Target, an outer membrane protein assembly factor BamE domain-containing protein from Verrucomicrobiota: MMKAGRLQCVWLALGALLFSCTGERLTPANVDQVTEGMSKKQVESILGPPTSVETKDFMLLKRTTYVYRQSNGTVTVLFKDDKVAAKSSTLPPK

Starting nanobody (VHH), numbered sequentially rather than by an antibody scheme: EVQLAESGGGLVEPGGSLRLSCAASGRGVSIFEMGWGRQAPGKQRELVATISSSGRTNYVDSVKGRFTISRDNAKNTVYLQMNSLKPEDTAVYYCNALYFDERAEVGGSWGQGTQVTVSS

Predicted structure:
Amino acid sequence: MMKAGRLQCVWLALGALLFSCTGERLTPANVDQVTEGMSKKQVESILGPPTSVETKDFMLLKRTTYVYRQSNGTVTVLFKDDKVAAKSSTLPPK
Amino acid sequence: EVQLAESGGGLVEPGGSLRLSCAASGRGVSIFEMGWGRQAPGKQRELVATISSSGRTNYVDSVKGRFTISRDNAKNTVYLQMNSLKPEDTAVYYCNALYFDERAEVGGSWGQGTQVTVSS
């Protein structure tokens, strides 16, 4: 069943179709599942790959952020080392 | 934009104590990490202490047991209690914060600094 035409993500690689729809996994419910201490891989398994990965400085320390940007909002997950330390979302409620 | 205002610096004798305060202000921001750095004359700025919104702290080894960082989340204010001060603690102390703005983007701010001088 391929009735996913609007946000359908298709991937052509070596003659195969792969798909990834980050927008479909970026929901308020999934954002709520992201909790302190999760690894970057765990966050990606819940939310999908980020739109961008940024580095921020704090007290000469490096903080990595995953930024998920969509037309209806932004979600940012901040990591200390490889662990979620904080998140923020402007996604509208469900 | 978050603005940070440090206070509490001054001149103190070795062995004395000071308490620094840093009040953060800004509309529509959520501050998740605050801390203190310091810069002595002719040296690079260094980390002193950090505290997360959940209260987790971290200290550089040279101040462990002497300095205590704390925060009041309702006031967006961080404190640094400095005891058993030594001349090598002389520096300008800077407050730093990481925050989410209203667009869920991460920003960072440093204060203007407050001078701490430990001298007999």
């Amino acid at each position: 069943m391929m009735k996913a035409g609007r946000l359908q993500c298709v991937w052509l690689a070596l003659g195969a179709l792969l798909f990834s729809c980050t927008g479909e996994r970026l929901t308020p419910a999934n954002v709520d599942q992201v909790t302190e201490g999760m690894s970057k891989k765990q966050v990606e398994s819940i939310l999908g790959p980020p739109t961008s990965v940024e580095t921020k400085d704090f007290m000469l320390l490096k903080r990595t952020t995953y930024v998920y940007r969509q037309s209806n909002g932004t979600v940012t997950v901040l990591f200390k080392d490889d662990k979620v330390a904080a998140k923020s979302s402007t996604l509208p409620p469900k | 934009e978050v603005q940070l205002a440090e206070s509490g610096g001054g001149l103190v004798e070795p062995g004395g104590s000071l308490r620094l305060s840093c009040a953060a202000s800004g509309r529509g921001v959520s501050i998740f990490e605050m801390g203190w750095g310091r810069q002595a004359p002719g040296k690079q700025r260094e980390l002193v202490a950090t505290i997360s919104s959940s209260g987790r702290t971290n200290y550089v080894d040279s101040v462990k047991g002497r300095f205590t960082i704390s925060r009041d989340n309702a006031k967006n204010t961080v404190y640094l209690q400095m005891n058993s001060l030594k001349p090598e603690d002389t520096a300008v102390y800077y407050c730093n914060a990481l925050y989410f703005d209203e667009r869920a983007e991460v920003g960072g701010s440093w204060g203007q600094g407050t001078q701490v001088t430990v001298s007999s």

The site lay mostly on the target's strands. The nanobody's Phe32 (CDR1) and Phe100 (CDR3) covered the target's Thr76, Leu78 and Ala86 to Ser88. Several other nanobody residues surrounded the target's Phe58 and Met59, while nanobody Glu33 formed salt bridges with target Arg63 and Lys80. All structures and binding effects here were computed, not measured in a laboratory.

## Step 1: M34Y, F100I

For binding to the target, M34Y with F100I was predicted to be strongly detrimental. Nanobody position 34 (CDR1) only grazed the target's Phe58, before and after. Ile100 kept the target's Thr76 and Ser88 but lost Ala86 and Lys87, perhaps because a short, branched side chain covers less of a strand than a flat ring.

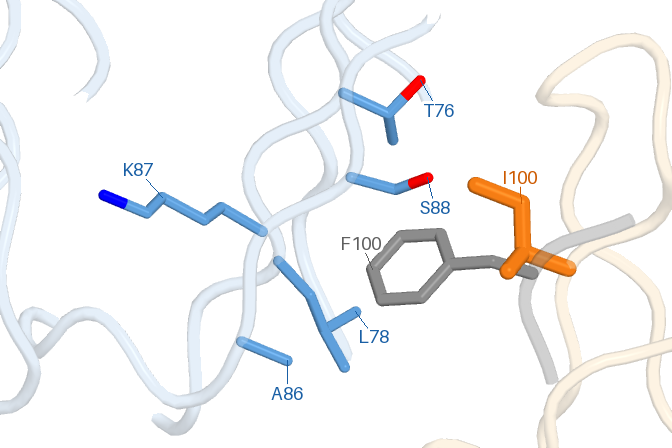
F100I beside target Thr76, Leu78 and Ala86 to Ser88, with the old side chain gray, the new one orange and target residues blue. Here and below, any dashes link polar atoms that lie close in one sampled model; the text follows the consensus of the predictions, so the two can differ.

## Step 2: E33R, T50Q, F100I

When it came to E33R, T50Q and F100I, predicted binding got much worse. The complex could not be modelled reliably. Putting arginine where nanobody Glu33 had paired with target Arg63 and Lys80 could cause repulsion, but the CDR2 and CDR3 mutations may also have contributed.

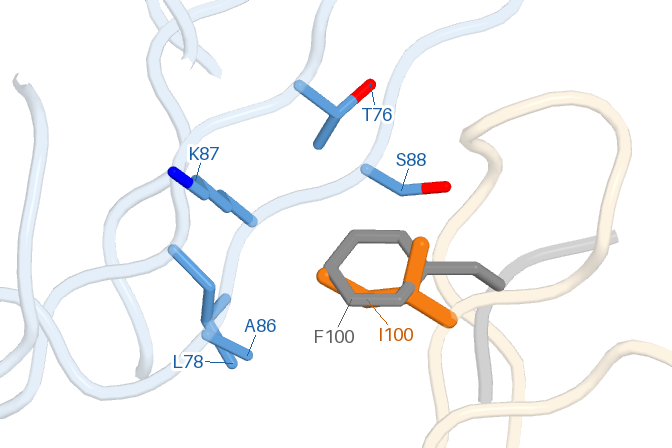
F100I near target Thr76, Leu78 and Ala86 to Ser88.

## Step 3: T50H, N96E, F100M

Under the T50H, N96E and F100M variant, interaction with the target was predicted to be disfavoured. In the nanobody, Glu96 (CDR3) and Met100 kept their predecessors' contacts, while His50 (CDR2) held the target's Phe58 but lost Met59. Nanobody Ala104 also left target Ser89. No single cause stood out.

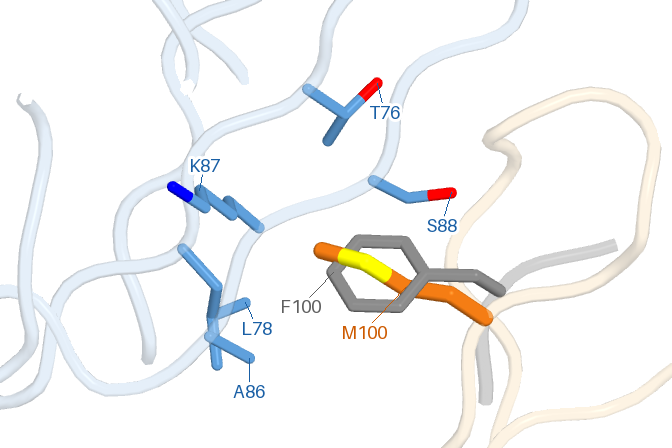
F100M with target Thr76, Leu78 and Ala86 to Ser88.

## Step 4: R56V, F100Y

The R56V and F100Y variant showed far poorer predicted binding. Valine removed the salt bridge from the nanobody's Arg56 (CDR2) to the target's Glu36. Tyr100 kept only target Ser88, suggesting that the added hydroxyl was hard to accommodate.

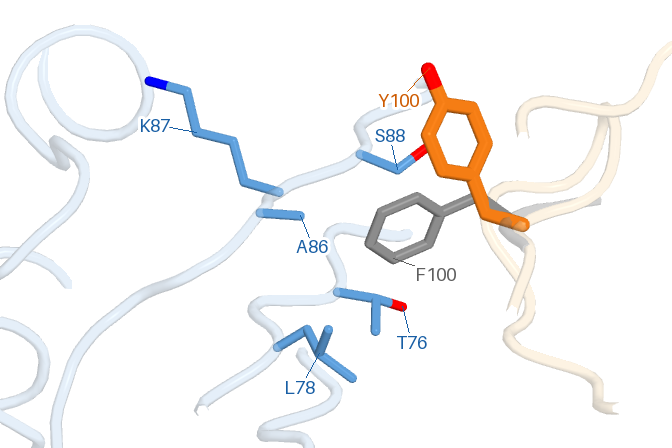
F100Y alongside target Thr76, Leu78 and Ala86 to Ser88.

## Step 5: D101N, V106P

D101N with V106P, both in CDR3, was predicted to be beneficial. Nanobody position 101 had no lasting contact either way. Val106 had touched the target's Lys56 and Leu78, whereas Pro106 lay against its Phe58.

The nanobody's Glu33, Thr50 and Asn96 left that ring, but its Leu98 gained target Met59, and its framework Leu47 and Trp110 gained target Leu60. Proline stacks well on aromatic rings and may have stiffened the loop, though its effect was not isolated. This became the running best.

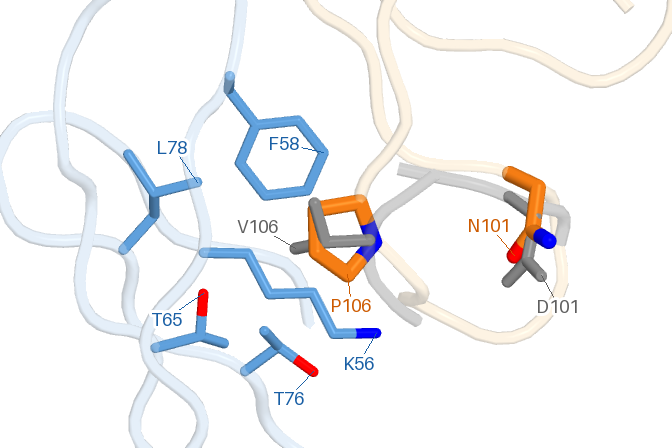
V106P and D101N with target Lys56, Phe58, Thr65, Thr76 and Leu78.

## Step 6: F32H

With F32H, predicted binding got worse. The nanobody's His32 kept the target's Ala86 and added a hydrogen bond to the Ala85 backbone, but lost Leu78. The new bond apparently did not make up for the lost hydrophobic contact.

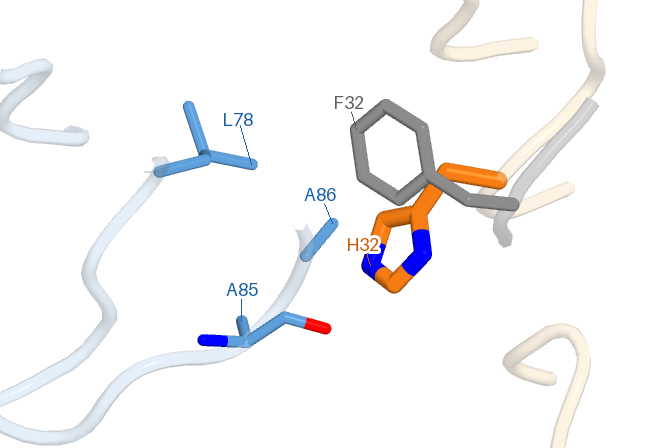
F32H beside target Leu78, Ala85 and Ala86.

## Step 7: L98A, R103G

Under L98A and R103G, the modelled interaction was essentially unaffected. In CDR3, Ala98 only brushed the target's Met59, where leucine had sat snugly. Position 103 remained marginal to target Thr74 and Thr90. Neither large side chain seemed essential here, but the running best stayed.

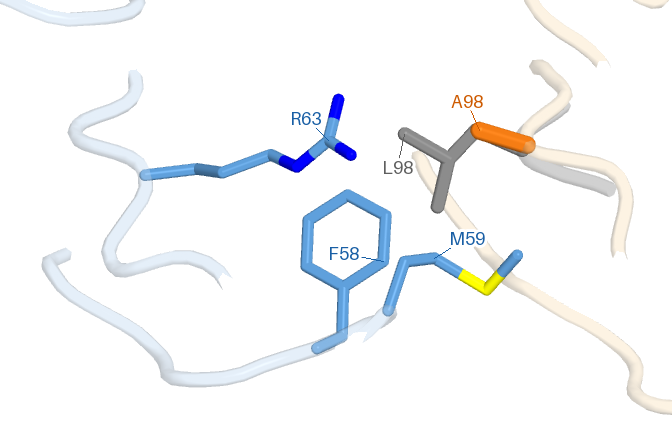
L98A with target Phe58, Met59 and Arg63.

## Step 8: F32M, L98S, G108A

The F32M, L98S and G108A variant showed much poorer predicted binding. The nanobody's Met32 lost target Leu78 and its Ser98 lost target Met59, although Ala108 (CDR3) reached target Phe58. Both replacements of Phe32 had now given up Leu78, which may explain part of the drop.

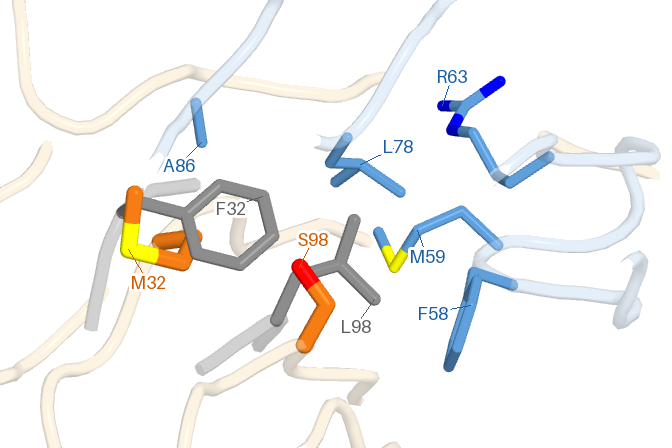
F32M and L98S among target Phe58, Met59, Arg63, Leu78 and Ala86.

## Step 9: S52T, N58T

For predicted binding, the CDR2 pair S52T and N58T was about neutral. The nanobody's Thr52 lost a faint contact with target Glu36, and its Thr58 skimmed target Lys80 as asparagine had. These conservative swaps were not carried forward.

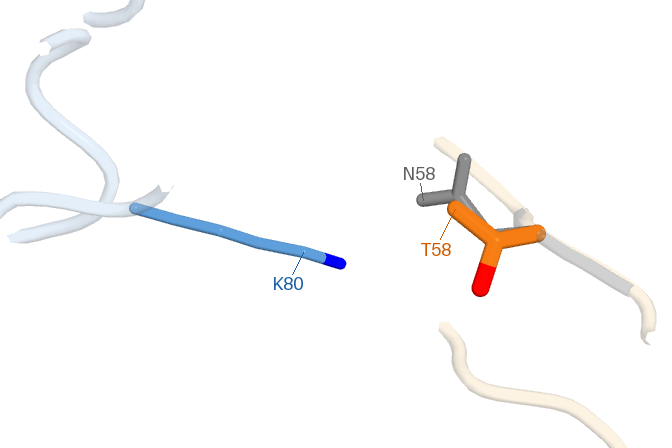
N58T near target Lys80.

## Step 10: S54K, F100Y, G108R

When it came to S54K, F100Y and G108R, predicted binding got far worse. No dependable binding arrangement emerged, so the new contacts were unknown. The mutations replaced both the nanobody's Phe100 and its Ser54 (CDR2), a hydrogen-bond partner of target Glu36, and added two bulky positive residues.

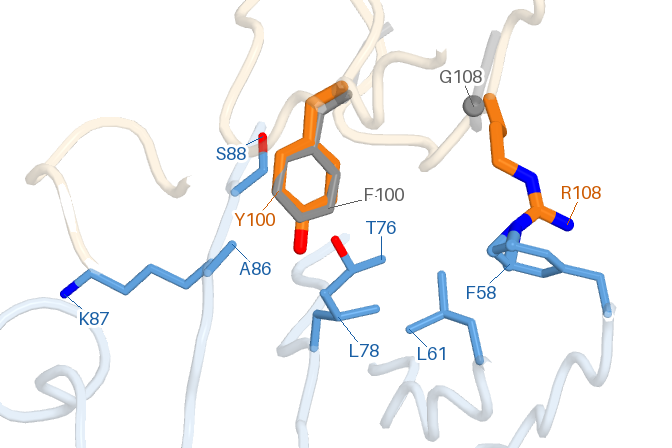
F100Y and G108R with target Phe58, Leu61, Thr76, Leu78 and Ala86 to Ser88.

## Step 11: R56A

Under R56A, the predicted interaction was largely unaffected, and the running best stayed. The nanobody lost its Arg56 packing and salt bridge with target Glu36 at little cost, as often happens with exposed ion pairs. That pointed to F100Y as the likelier problem in step 4, though the background and substitution differed.

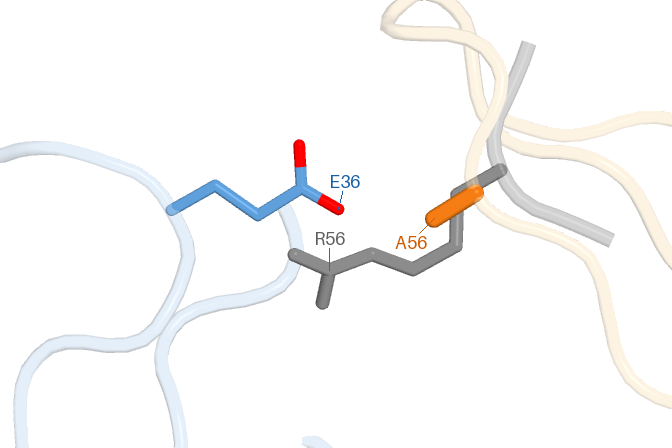
R56A near target Glu36.

## Step 12: N58Y, F100V, P106M

The N58Y, F100V and P106M variant showed far poorer predicted binding. The nanobody shifted on the target, and its Tyr58 found no stable partner. Val100 only grazed target Thr76 and Ser88, while Met106 left target Phe58 for Lys56 and Thr65. Weakening two CDR3 contacts together plausibly unseated the loop.

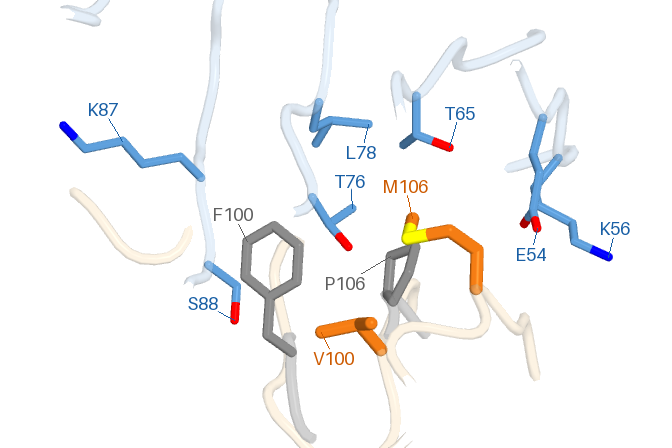
P106M and F100V with target Glu54, Lys56, Thr65, Thr76, Leu78, Lys87 and Ser88.

## Step 13: G108E

For binding to the target, G108E was predicted to be beneficial. The nanobody's Gly108 had hardly reached the target's Met59. Glu108 packed against target Phe58 and hydrogen-bonded to the Met59 backbone, so it probably helped through both its aliphatic stem and its polar tip. Nanobody Thr50 gained target Met59, while Leu47 and Trp110 each lost a contact. This became the running best.

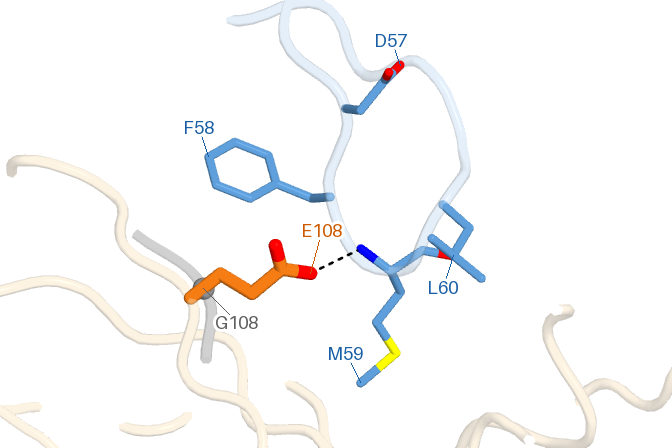
G108E beside target Asp57, Phe58, Met59 and Leu60.

## Step 14: S54M, N96S, L98F

With S54M, N96S and L98F, predicted binding got worse. The nanobody's Ser96 kept target Met59, and its Phe98 added target Arg63 and Leu78 to leucine's contacts. Met54, however, lost the hydrogen bond to target Glu36. That loss, or crowding by the new ring, may have outweighed the extra packing.

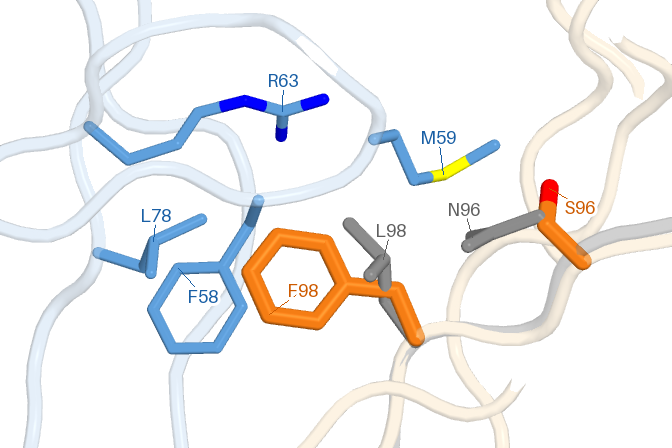
L98F and N96S with target Phe58, Met59, Arg63 and Leu78.

## Step 15: L98D, P106V

Under L98D and P106V, the predicted interaction was disfavoured. The nanobody's Asp98 formed a salt bridge with target Arg63 but lost Met59, and Val106 touched target Phe58 and Leu78. Framework Arg45 and Trp110 both left target Leu60. Placing a charge among hydrophobic residues, or loosening the loop, could have been responsible.

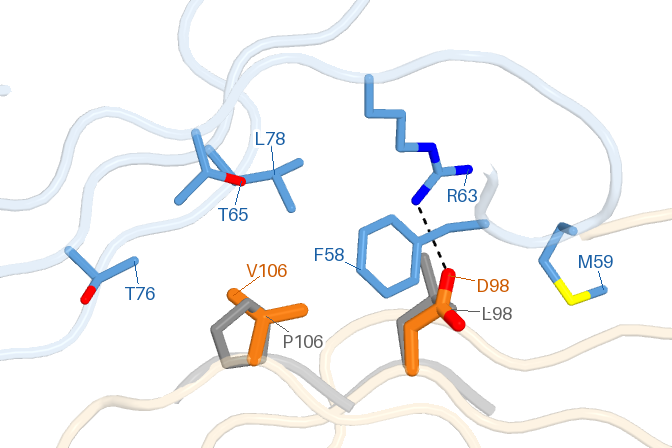
P106V and L98D with target Phe58, Met59, Arg63, Thr65, Thr76 and Leu78.

## Step 16: G35P, E108D

The G35P and E108D variant showed poorer predicted binding. The nanobody's Asp108 kept target Phe58 but lost the hydrogen bond to the Met59 backbone, presumably because it was one carbon shorter. Pro35 made no steady contact and may have distorted its own strand. Nanobody Thr50 and Asn96 also left target Met59, while Arg45 and Trp110 gained it.

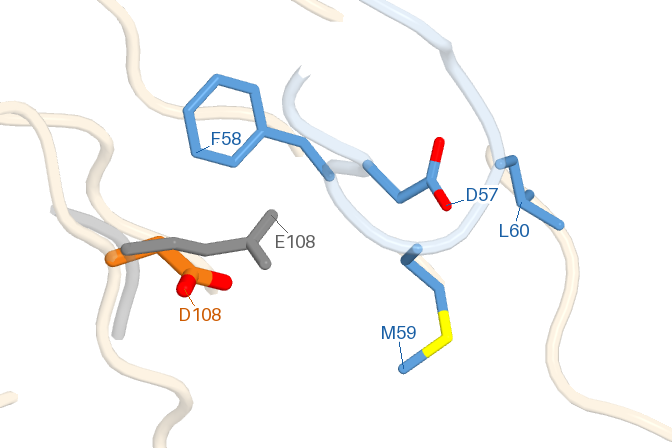
E108D beside target Asp57, Phe58, Met59 and Leu60.

## Step 17: S30Y, S52L, N58G

For binding to the target, the combination of S30Y, S52L and N58G was predicted to be beneficial. The nanobody's Tyr30 (CDR1) just reached target Lys87, and its Leu52 packed against target Glu36, which serine had only skimmed. Gly58 made no stable contact, but target Lys80 regained its salt bridge with nanobody Glu33 and hydrogen-bonded to nanobody Thr50. Removing the asparagine may have made room for that lysine, though no mutation was tested alone. This became the running best.

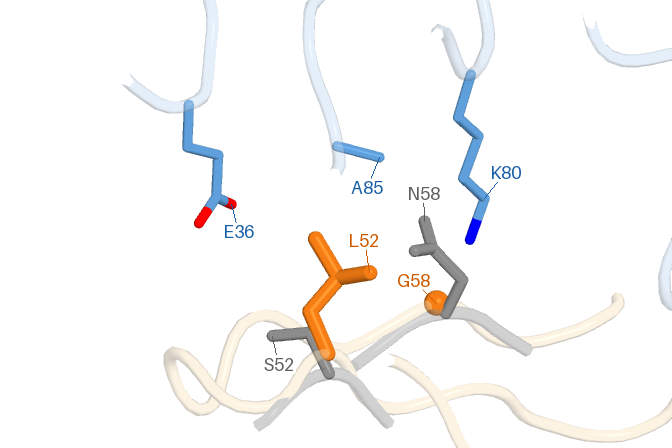
S52L and N58G with target Glu36, Lys80 and Ala85.

## What the predictions favoured

The best design overall carried S30Y, S52L, N58G, D101N, V106P and G108E. Its interface was modelled with confidence, and its predicted binding was far better than at the start.

Final nanobody: EVQLAESGGGLVEPGGSLRLSCAASGRGVYIFEMGWGRQAPGKQRELVATILSSGRTGYVDSVKGRFTISRDNAKNTVYLQMNSLKPEDTAVYYCNALYFNERAEPGESWGQGTQVTVSS

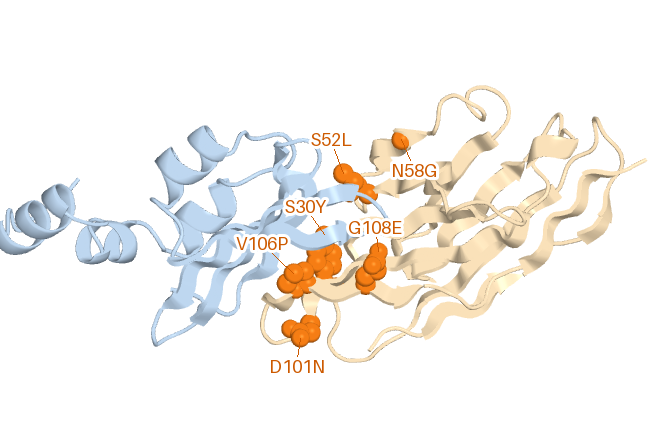
The final complex, with the target pale blue, the nanobody pale orange and side chains that differ from the start as orange spheres.

The predictions favoured phenylalanine at nanobody positions 32 and 100, covering the target's Thr76, Leu78 and Ala86 to Ser88. Every variant replacing either ring fared worse, although only position 32 was tested alone. Around the target's Phe58 and Met59, they favoured proline at nanobody position 106 and, at 108, a glutamate long enough to reach the target backbone. Leucine suited nanobody position 98 and alanine was tolerated, while serine, aspartate and phenylalanine appeared only in poorer combinations.

On the polar side, the best design kept nanobody Glu33 against target Arg63 and Lys80, with Thr50 also bonding to that lysine. Target Glu36 took a hydrogen bond from nanobody Ser54 and packing from Leu52, while the nanobody's Arg56 salt bridge appeared dispensable. The changes to avoid were replacing either phenylalanine, trading hydrophobic packing for an isolated polar bond and, less certainly, reversing the charge at nanobody position 33.